A nanobody against a Demerecviridae single-stranded DNA binding protein

The target is a single-stranded DNA binding protein from Demerecviridae, possibly one domain of it: MVKLKNHRACVVGSRNIDELDRHRIMVIGELLAKLGVAGASGNALGSDKEWDDYIFVQHFLPWNGYNDGFETDDAQMLSIDTCPEALLMEARRIAEEHHPAWDHLKRGGRAMHTRNVFQALGTSLSPETMADLTIYTASETPARVVKGGTRTAVEISRSYGIPTFNLRFTSDFEELKAILEEMLEN

The starting nanobody is: QVQLVESGGGSAQPGGSLRLSCAVSGSDSSINNAGWFRQAPGKQRELVARILGRRGRINYADSVKGRFTISRDNGWNTVYLQSNSLKPEDSAVYYCNVISVNGSTKRIKNYWGQGTQVTVSS

Here is the predicted structure of the unmutated complex.
């Protein structure tokens, strides 16, 4: 069940999105805007940046310069480069727990998956900053295993009991749309 | 903490104008996005206008395009809604919304004002 405690949505997905993806992001994004929900994402091409057109998004960077993103004084862009050491180590531990081939990742891959923890759990990795829901656009295997770099954020969300919705599945899209519309009635 | 105070509501005749203001105070961080929403009795709250801070994108509801203009001062201390060519259908409680990023904790916080009534006579 979705409850808007923090008014924060993890909004992530594929670097390659099509017109249907963009339409569904628009529909959901307009509803989120009406509810005053902000996004958390990773400044990647495609899905991450598409949400910028509809809601305020706080972006987490794996390093300064990622996709021309640099940390900002107002924390609209945050880099793990300046993350306090203890918090960074906790984020790494969580990322490693949810990545089956962690030991084979290069430094950059580890940084990206570490950054993804913040997308789901927010700036303090705690109930006060975690997402109320995770919305993604990515391919999945028949067993509902998310393909690509979006997997970390989705699996972390699931493990923390954060509801997840893949906009590429019509049933997920329609369910989420109905949930948000019902919230607007109250 | 952040406090929002709306003003400028009241009664108007059809075709008239009102300028709504939202004063933002008590923030340790700058405001770089804001929106105006409205809710009439028995209806869903709807977006009227918004400014998305990083890129400054402005969106309007179709029902107000060309009649309403959202703006803000340079420091984001005040957000405005210039509401022209008012219609009875514009009657609603208007709410200011900002999303702030706390300078110390970097936490996103959502703030709403108490609302200001706009009533357009038929």
């Amino acid at each position: 069940m979705v409850k808007l405690k923090n008014h924060r949505a993890c909004v992530v997905g594929s670097r390659n999105i099509d017109e249907l993806d963009r339409h569904r992001i628009m529909v959901i994004g307009e509803l989120l805007a009406k509810l005053g929900v902000a996004g958390a994402s990773g400044n990647a091409l495609g899905s991450d940046k598409e949400w910028d057109d509809y809601i305020f998004v706080q972006h987490f960077l794996p390093w300064n310069g990622y996709n021309d993103g640099f940390e900002t004084d107002d924390a609209q862009m945050l880099s793990i480069d300046t993350c306090p050491e203890a918090l960074l180590m906790e984020a790494r531990r969580i990322a490693e727990e949810h990545h089956p081939a962690w030991d084979h990742l290069k430094r950059g891959g580890r940084a990206m998956h570490t950054r993804n923890v913040f997308q789901a759990l927010g700036t303090s990795l705690s109930p006060e900053t975690m997402a109320d829901l995770t919305i993604y656009t990515a391919s999945e295997t028949p067993a509902r295993v998310v393909k690509g770099g979006t997997r970390t954020a989705v699996e972390i969300s699931r493990s923390y009991g954060i509801p997840t919705f893949n906009l590429r599945f019509t049933s997920d899209f329609e369910e989420l749309k109905a949930i948000l519309e019902e919230m607007l009635e109250n | 903490q952040v406090q929002l105070v709306e003003s400028g509501g009241g009664s108007a005749q059809p075709g008239g104008s009102l300028r709504l203001s939202c004063a933002v105070s008590g923030s340790d961080s700058s405001i770089n996005n804001a929106g105006w929403f409205r809710q009439a009795p028995g209806k869903q709250r709807e977006l009227v206008a918004r400014i998305l801070g990083r890129r400054g994108r402005i969106n309007y509801a179709d029902s107000v395009k060309g009649r309403f203009t959202i703006s803000r001062d340079n420091g984001w201390n005040t957000v405005y809604l210039q509401s022209n060519s008012l219609k009875p259908e514009d009657s609603a409680v208007y709410y200011c919304n900002v999303i702030s990023v706390n300078g110390s904790t970097k936490r996103i916080k959502n703030y709403w004002g108490q609302g200001t009534q706009v009533t357009v006579s038929s």

The site on the target includes a loop carrying Ile55 and Phe56, the adjoining helical Asp53 and Tyr54, and the Asp74–Gln76 loop. CDR1 and CDR2 meet this surface, while CDR3 also reaches target Gly36, Gln58 and Thr123. Numbering is sequential along each chain, with no antibody scheme, and residues are the nanobody's unless assigned to the target. All structures and binding outcomes here come from computation, not experiment.

N32H+N33Q+S100A is predicted to improve binding. In CDR1, Asn32 hydrogen-bonds to target Asp74 and Gln76. His32 lies against both, bonds to that aspartate's backbone and also reaches target Phe56, so its ring plausibly bridges the two loops. Gln33 touches the phenylalanine less than Asn33 does, and position 100 makes no lasting contact either way. All three mutations carry forward, their shares unresolved.

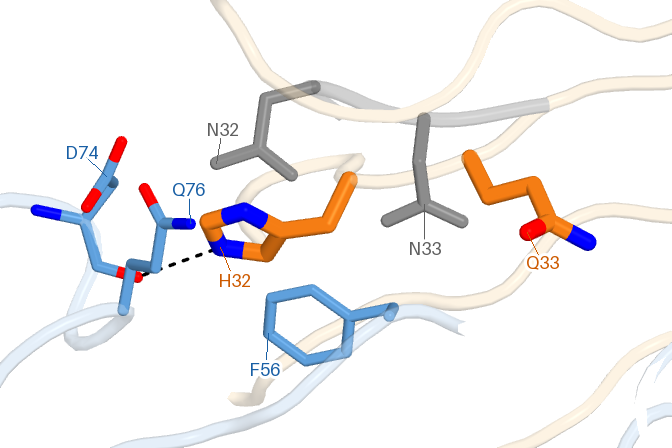
N32H and N33Q beside target Phe56, Asp74 and Gln76, with old side chains gray, new ones orange and target residues blue. Here and below, any dashes link polar atoms that lie close in one sampled model; a bond that most other predictions lack is treated as absent in the text.

S30N+H32N+Q33P underperforms the best design so far in silico. Asn32 still reaches target Phe56 and Asp74 but loses target Gln76, and Asn30 only grazes the aspartate that Ser30 rests against. Pro33 sits against the phenylalanine, apparently without making up for the looser hold nearby.

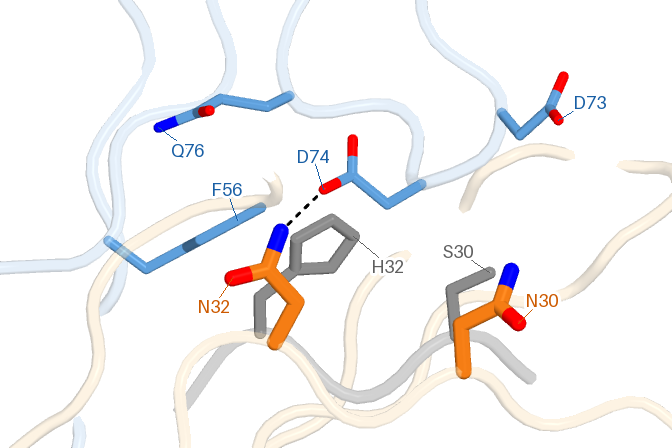
H32N and S30N with target Phe56, Asp73, Asp74 and Gln76.

With H32S+L52F, predicted binding is reduced. Ser32 keeps the backbone hydrogen bond to target Asp74 but covers less of that loop. In CDR2, Leu52 nestles against target Ile55 and Phe56, whereas Phe52 merely brushes target Asp52, perhaps because the rigid ring cannot fit the same space.

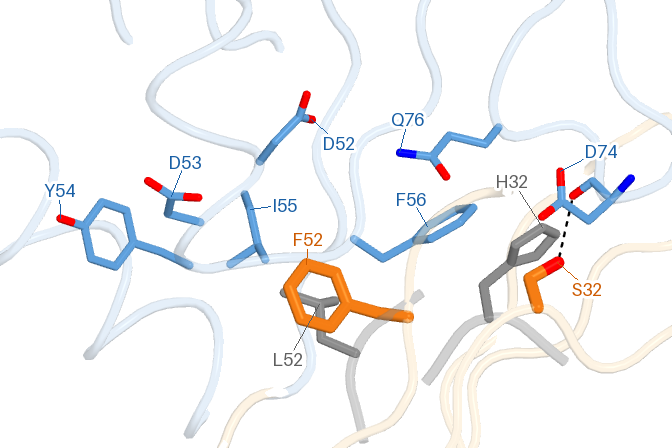
H32S and L52F with target Asp52, Ile55, Phe56, Asp74 and Gln76.

R54S+R57D gives a predicted loss. These CDR2 arginines form salt bridges with target Asp74 and Asp53, respectively. Ser54 finds a hydrogen bond to target Gln76 instead, but Asp57 has no stable partner, and its negative charge probably suits this acidic surface poorly.

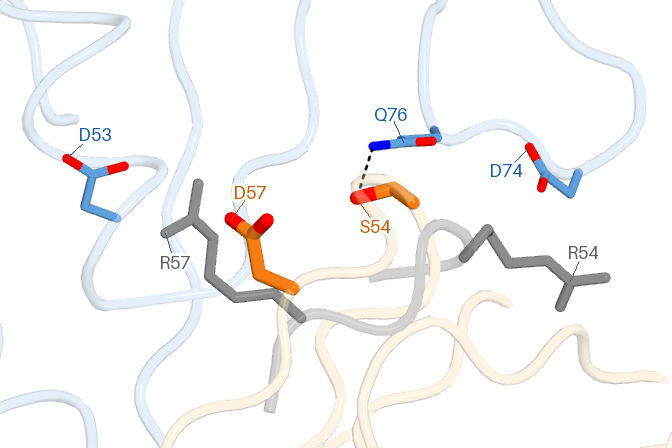
R54S and R57D with target Asp53, Asp74 and Gln76.

H32V+Q33F+K106L is predicted to be deleterious. Val32 touches the same residues as histidine but loses the hydrogen bond, while Phe33 meets target Phe56. In CDR3, Leu106 retains target Leu78 and Thr123 but gives up lysine's contact with target Ala75 and its backbone bond to target Gln58. Added hydrophobicity seems a poor trade for those bonds.

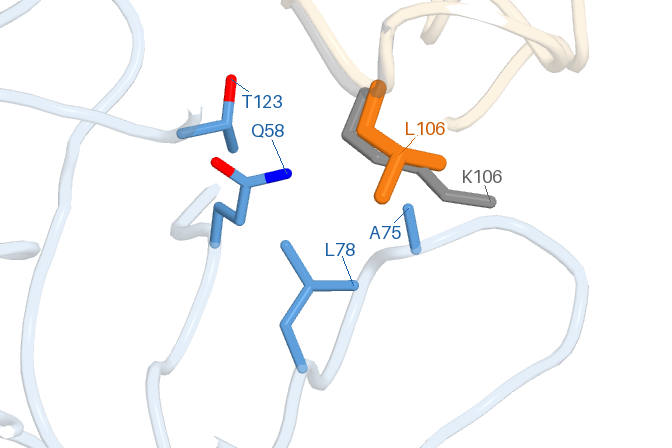
K106L with target Gln58, Ala75, Leu78 and Thr123.

I31V+T105D outperforms the best design so far in silico, and both mutations are kept. Their own contacts do not explain it: position 31 stays off the target, and Asp105 only skims target Thr123, to which Thr105 makes a backbone bond. The benefit may be indirect, since Arg55 gains a salt bridge to target Asp53 and Arg57 a bond to that residue's backbone.

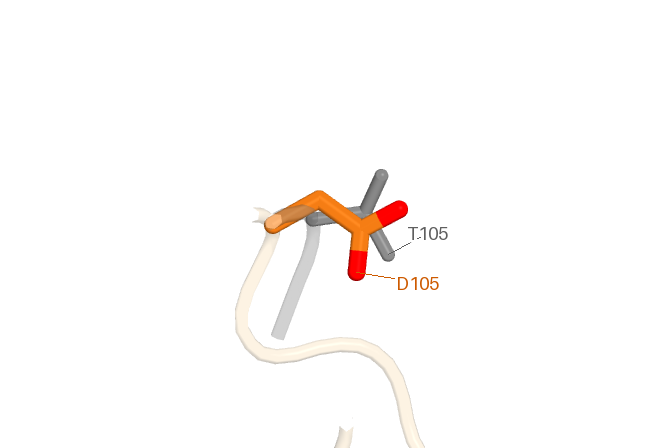
T105D, with no target residue near enough to be drawn.

S30N+R57K is predicted to impair binding. Asn30, like serine, rests against target Asp74. Lys57 keeps the backbone bond to target Asp53 and pairs with its charge, but loses arginine's contacts with target Glu30 and Tyr54, while Arg55 loses its salt bridge. Arginine's broader head may serve more partners here.

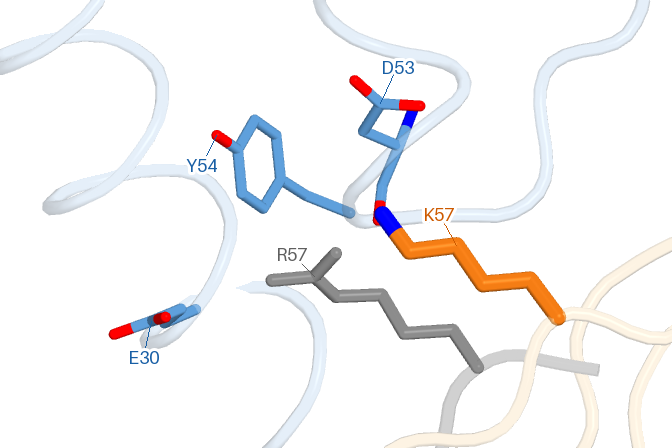
R57K with target Glu30, Asp53 and Tyr54.

R50I+K109E brings a predicted gain and becomes the best design so far. Ile50 in CDR2 gives up arginine's bond to the backbone of target Tyr54 for a light touch on target Ala33, and position 109 has no regular partner before or after. Elsewhere, Gln33 bonds to the backbone of target Phe56, Ile99 meets target Gly36 and Asn110 meets target His7, although Arg55's salt bridge goes. Removing a long arginine may let the nanobody settle differently.

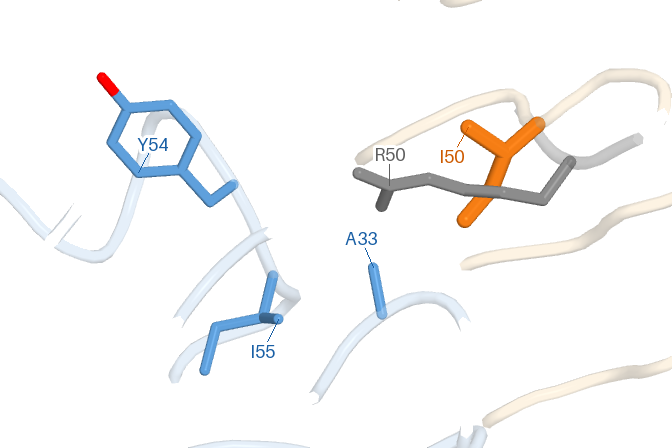
R50I with target Ala33, Tyr54 and Ile55.

Predicted binding is reduced by N97E+R107H, both in CDR3. Glu97, like asparagine, hardly reaches target Gly36. His107 keeps arginine's contact with target Thr129 and adds a bond to the backbone of target Glu128, so the contacts leave this result unexplained.

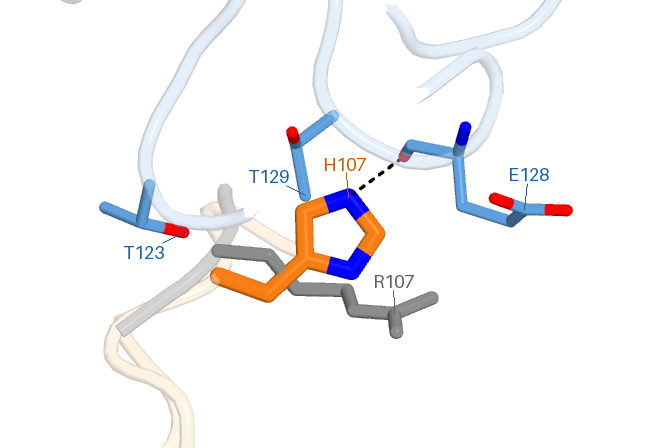
R107H with target Thr123, Glu128 and Thr129.

S30P+N110H produces a large predicted loss. Both new residues preserve the old contacts, Pro30 with target Asp74 and His110 with target His7 and Gly36. However, Gln33 loses its hydrogen bond, Ile99 leaves target Gly36 and Lys106 leaves target Thr123. A stiffer CDR1 or a bulkier residue 110 could be shifting the loops.

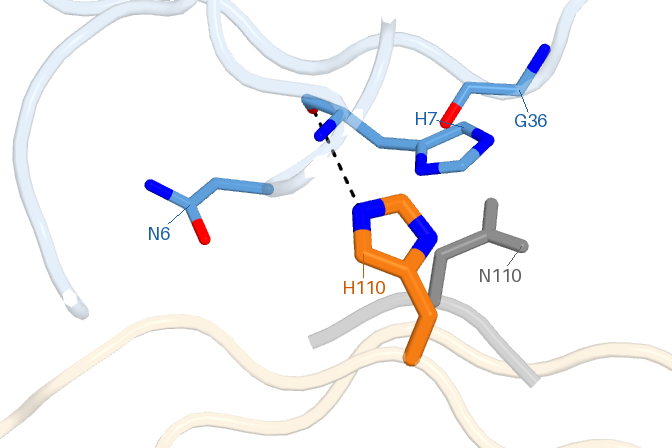
N110H with target Asn6, His7 and Gly36.

D105T+R107P is predicted to impair binding severely. In the best design so far, the backbone of Asp105 bonds to target Thr123 and Arg107 lies against target Thr129; the mutant cannot be placed reliably on the target. Threonine was accommodated at 105 earlier, so the likelier cause is proline constraining the CDR3 backbone.

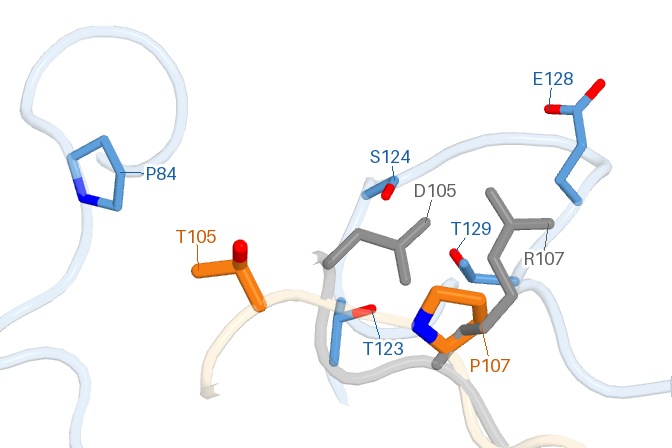
D105T and R107P with target Thr123, Ser124, Glu128 and Thr129.

S30N+R57K+V101Y underperforms badly in silico, and its binding position is too uncertain to read new contacts. The first two mutations cost less on an earlier background, which casts suspicion on Tyr101. Val101 in CDR3 sits against target Phe56, where a tyrosine may not fit.

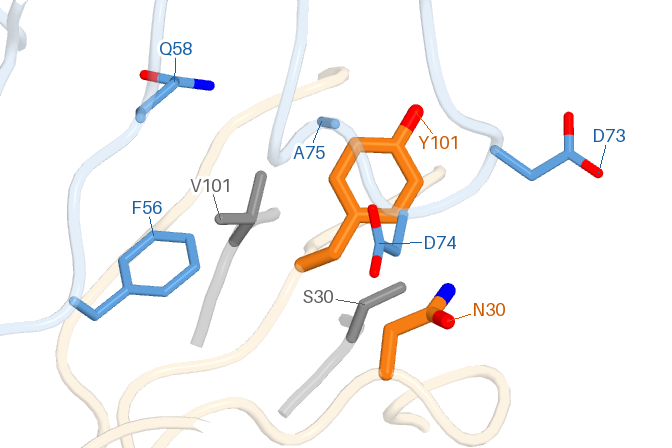
V101Y and S30N with target Phe56, Gln58, Asp73, Asp74 and Ala75.

For V101S+D105G, predicted binding is sharply reduced, again without a dependable model of the complex. Serine removes the nonpolar surface that valine offers target Phe56, and glycine may loosen the backbone that bonds to target Thr123. Either could be responsible.

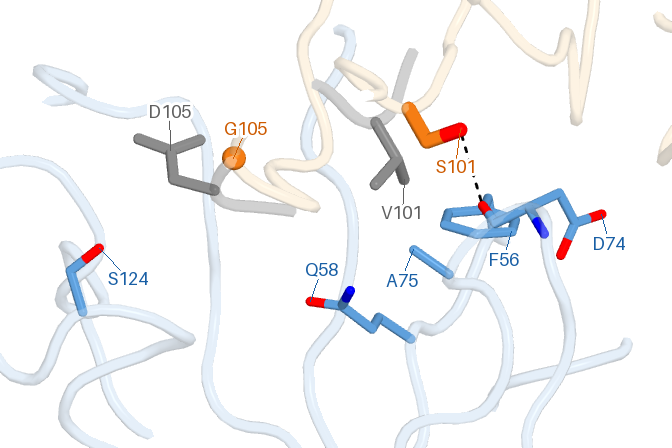
V101S and D105G with target Phe56, Gln58, Asp74, Ala75 and Ser124.

R54D+R57M+R107G is predicted to be deleterious. Asp54 loses the salt bridge to target Asp74 and finds nothing in its place. Met57 still touches target Asp53 but cannot supply arginine's charge or hydrogen bond, and Gly107 exchanges target Thr129 for a faint contact with target Thr123. Stripping three arginines from an acidic interface plausibly accounts for the loss.

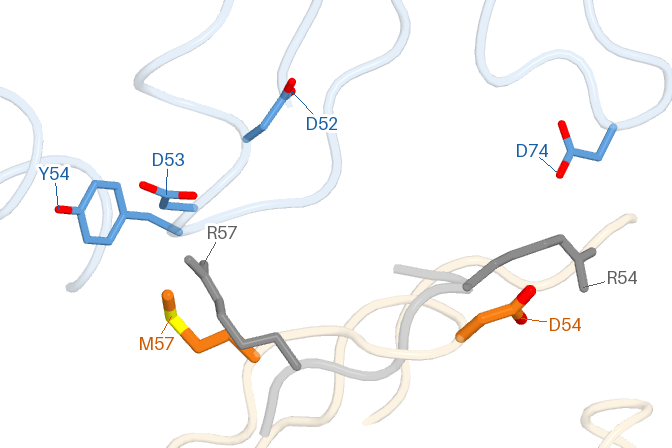
R54D and R57M with target Asp52, Asp53, Tyr54 and Asp74.

R54S+N110E is predicted to be beneficial, and both mutations stay. Ser54 again trades the salt bridge with target Asp74 for a hydrogen bond to target Gln76, this time with Arg57 intact. Glu110 hydrogen-bonds to target His7 in place of asparagine's bond to the backbone of target Gly36. Ile108 also reaches that histidine, and Arg55 regains target Asp53. This suggests the earlier R54S+R57D loss owed more to Asp57.

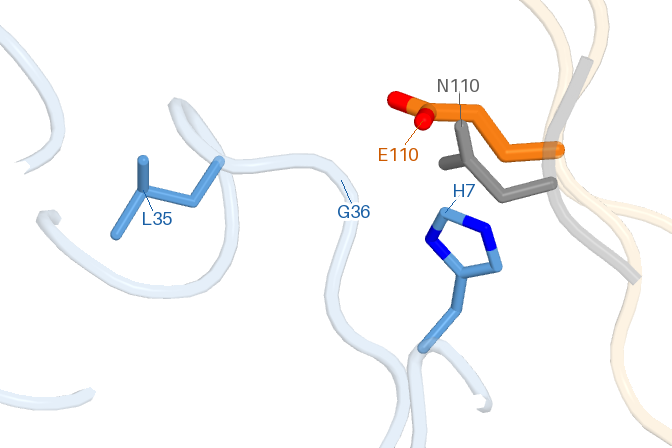
N110E with target His7, Leu35 and Gly36.

That mutant is the best design overall, with a confidently modelled interface and predicted binding far better than at the start. It carries I31V+N32H+N33Q+R50I+R54S+S100A+T105D+K109E+N110E: QVQLVESGGGSAQPGGSLRLSCAVSGSDSSVHQAGWFRQAPGKQRELVAIILGSRGRINYADSVKGRFTISRDNGWNTVYLQSNSLKPEDSAVYYCNVIAVNGSDKRIEEYWGQGTQVTVSS

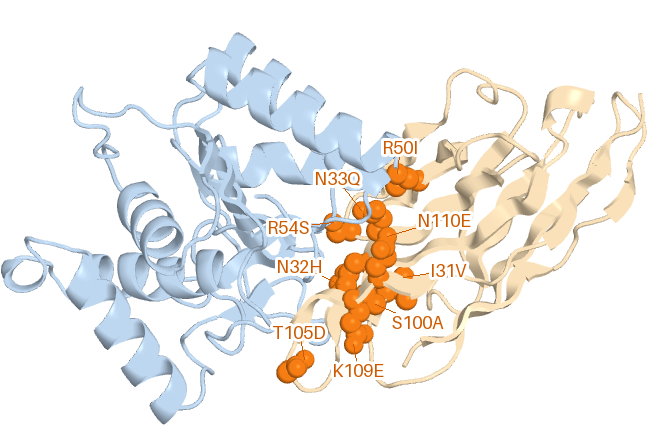
The final complex, with the target pale blue, the nanobody pale orange and side chains that differ from the start as orange spheres.

The predictions favor a binder that surrounds target Phe56 with His32, Val101 and Ile108, with Gln33 bonding to its backbone and Leu52 against neighboring target Tyr54 and Ile55. Histidine at 32 also holds the target's Asp74 loop, supported by small polar serines at 30 and 54. Target Asp53 is best met by arginines at 55 and 57, and target His7 by a hydrogen-bonding partner such as Glu110. Ile50 suits target Ala33, while Asp105 and Lys106 provide backbone bonds to target Thr123 and Gln58.

Because the mutations came in groups, individual preferences remain inferences. The predictions argue against replacing His32 or Arg57, putting aspartate at 54 or an aromatic ring at 52, making 101 bulky or polar, and introducing proline at 30 or 107.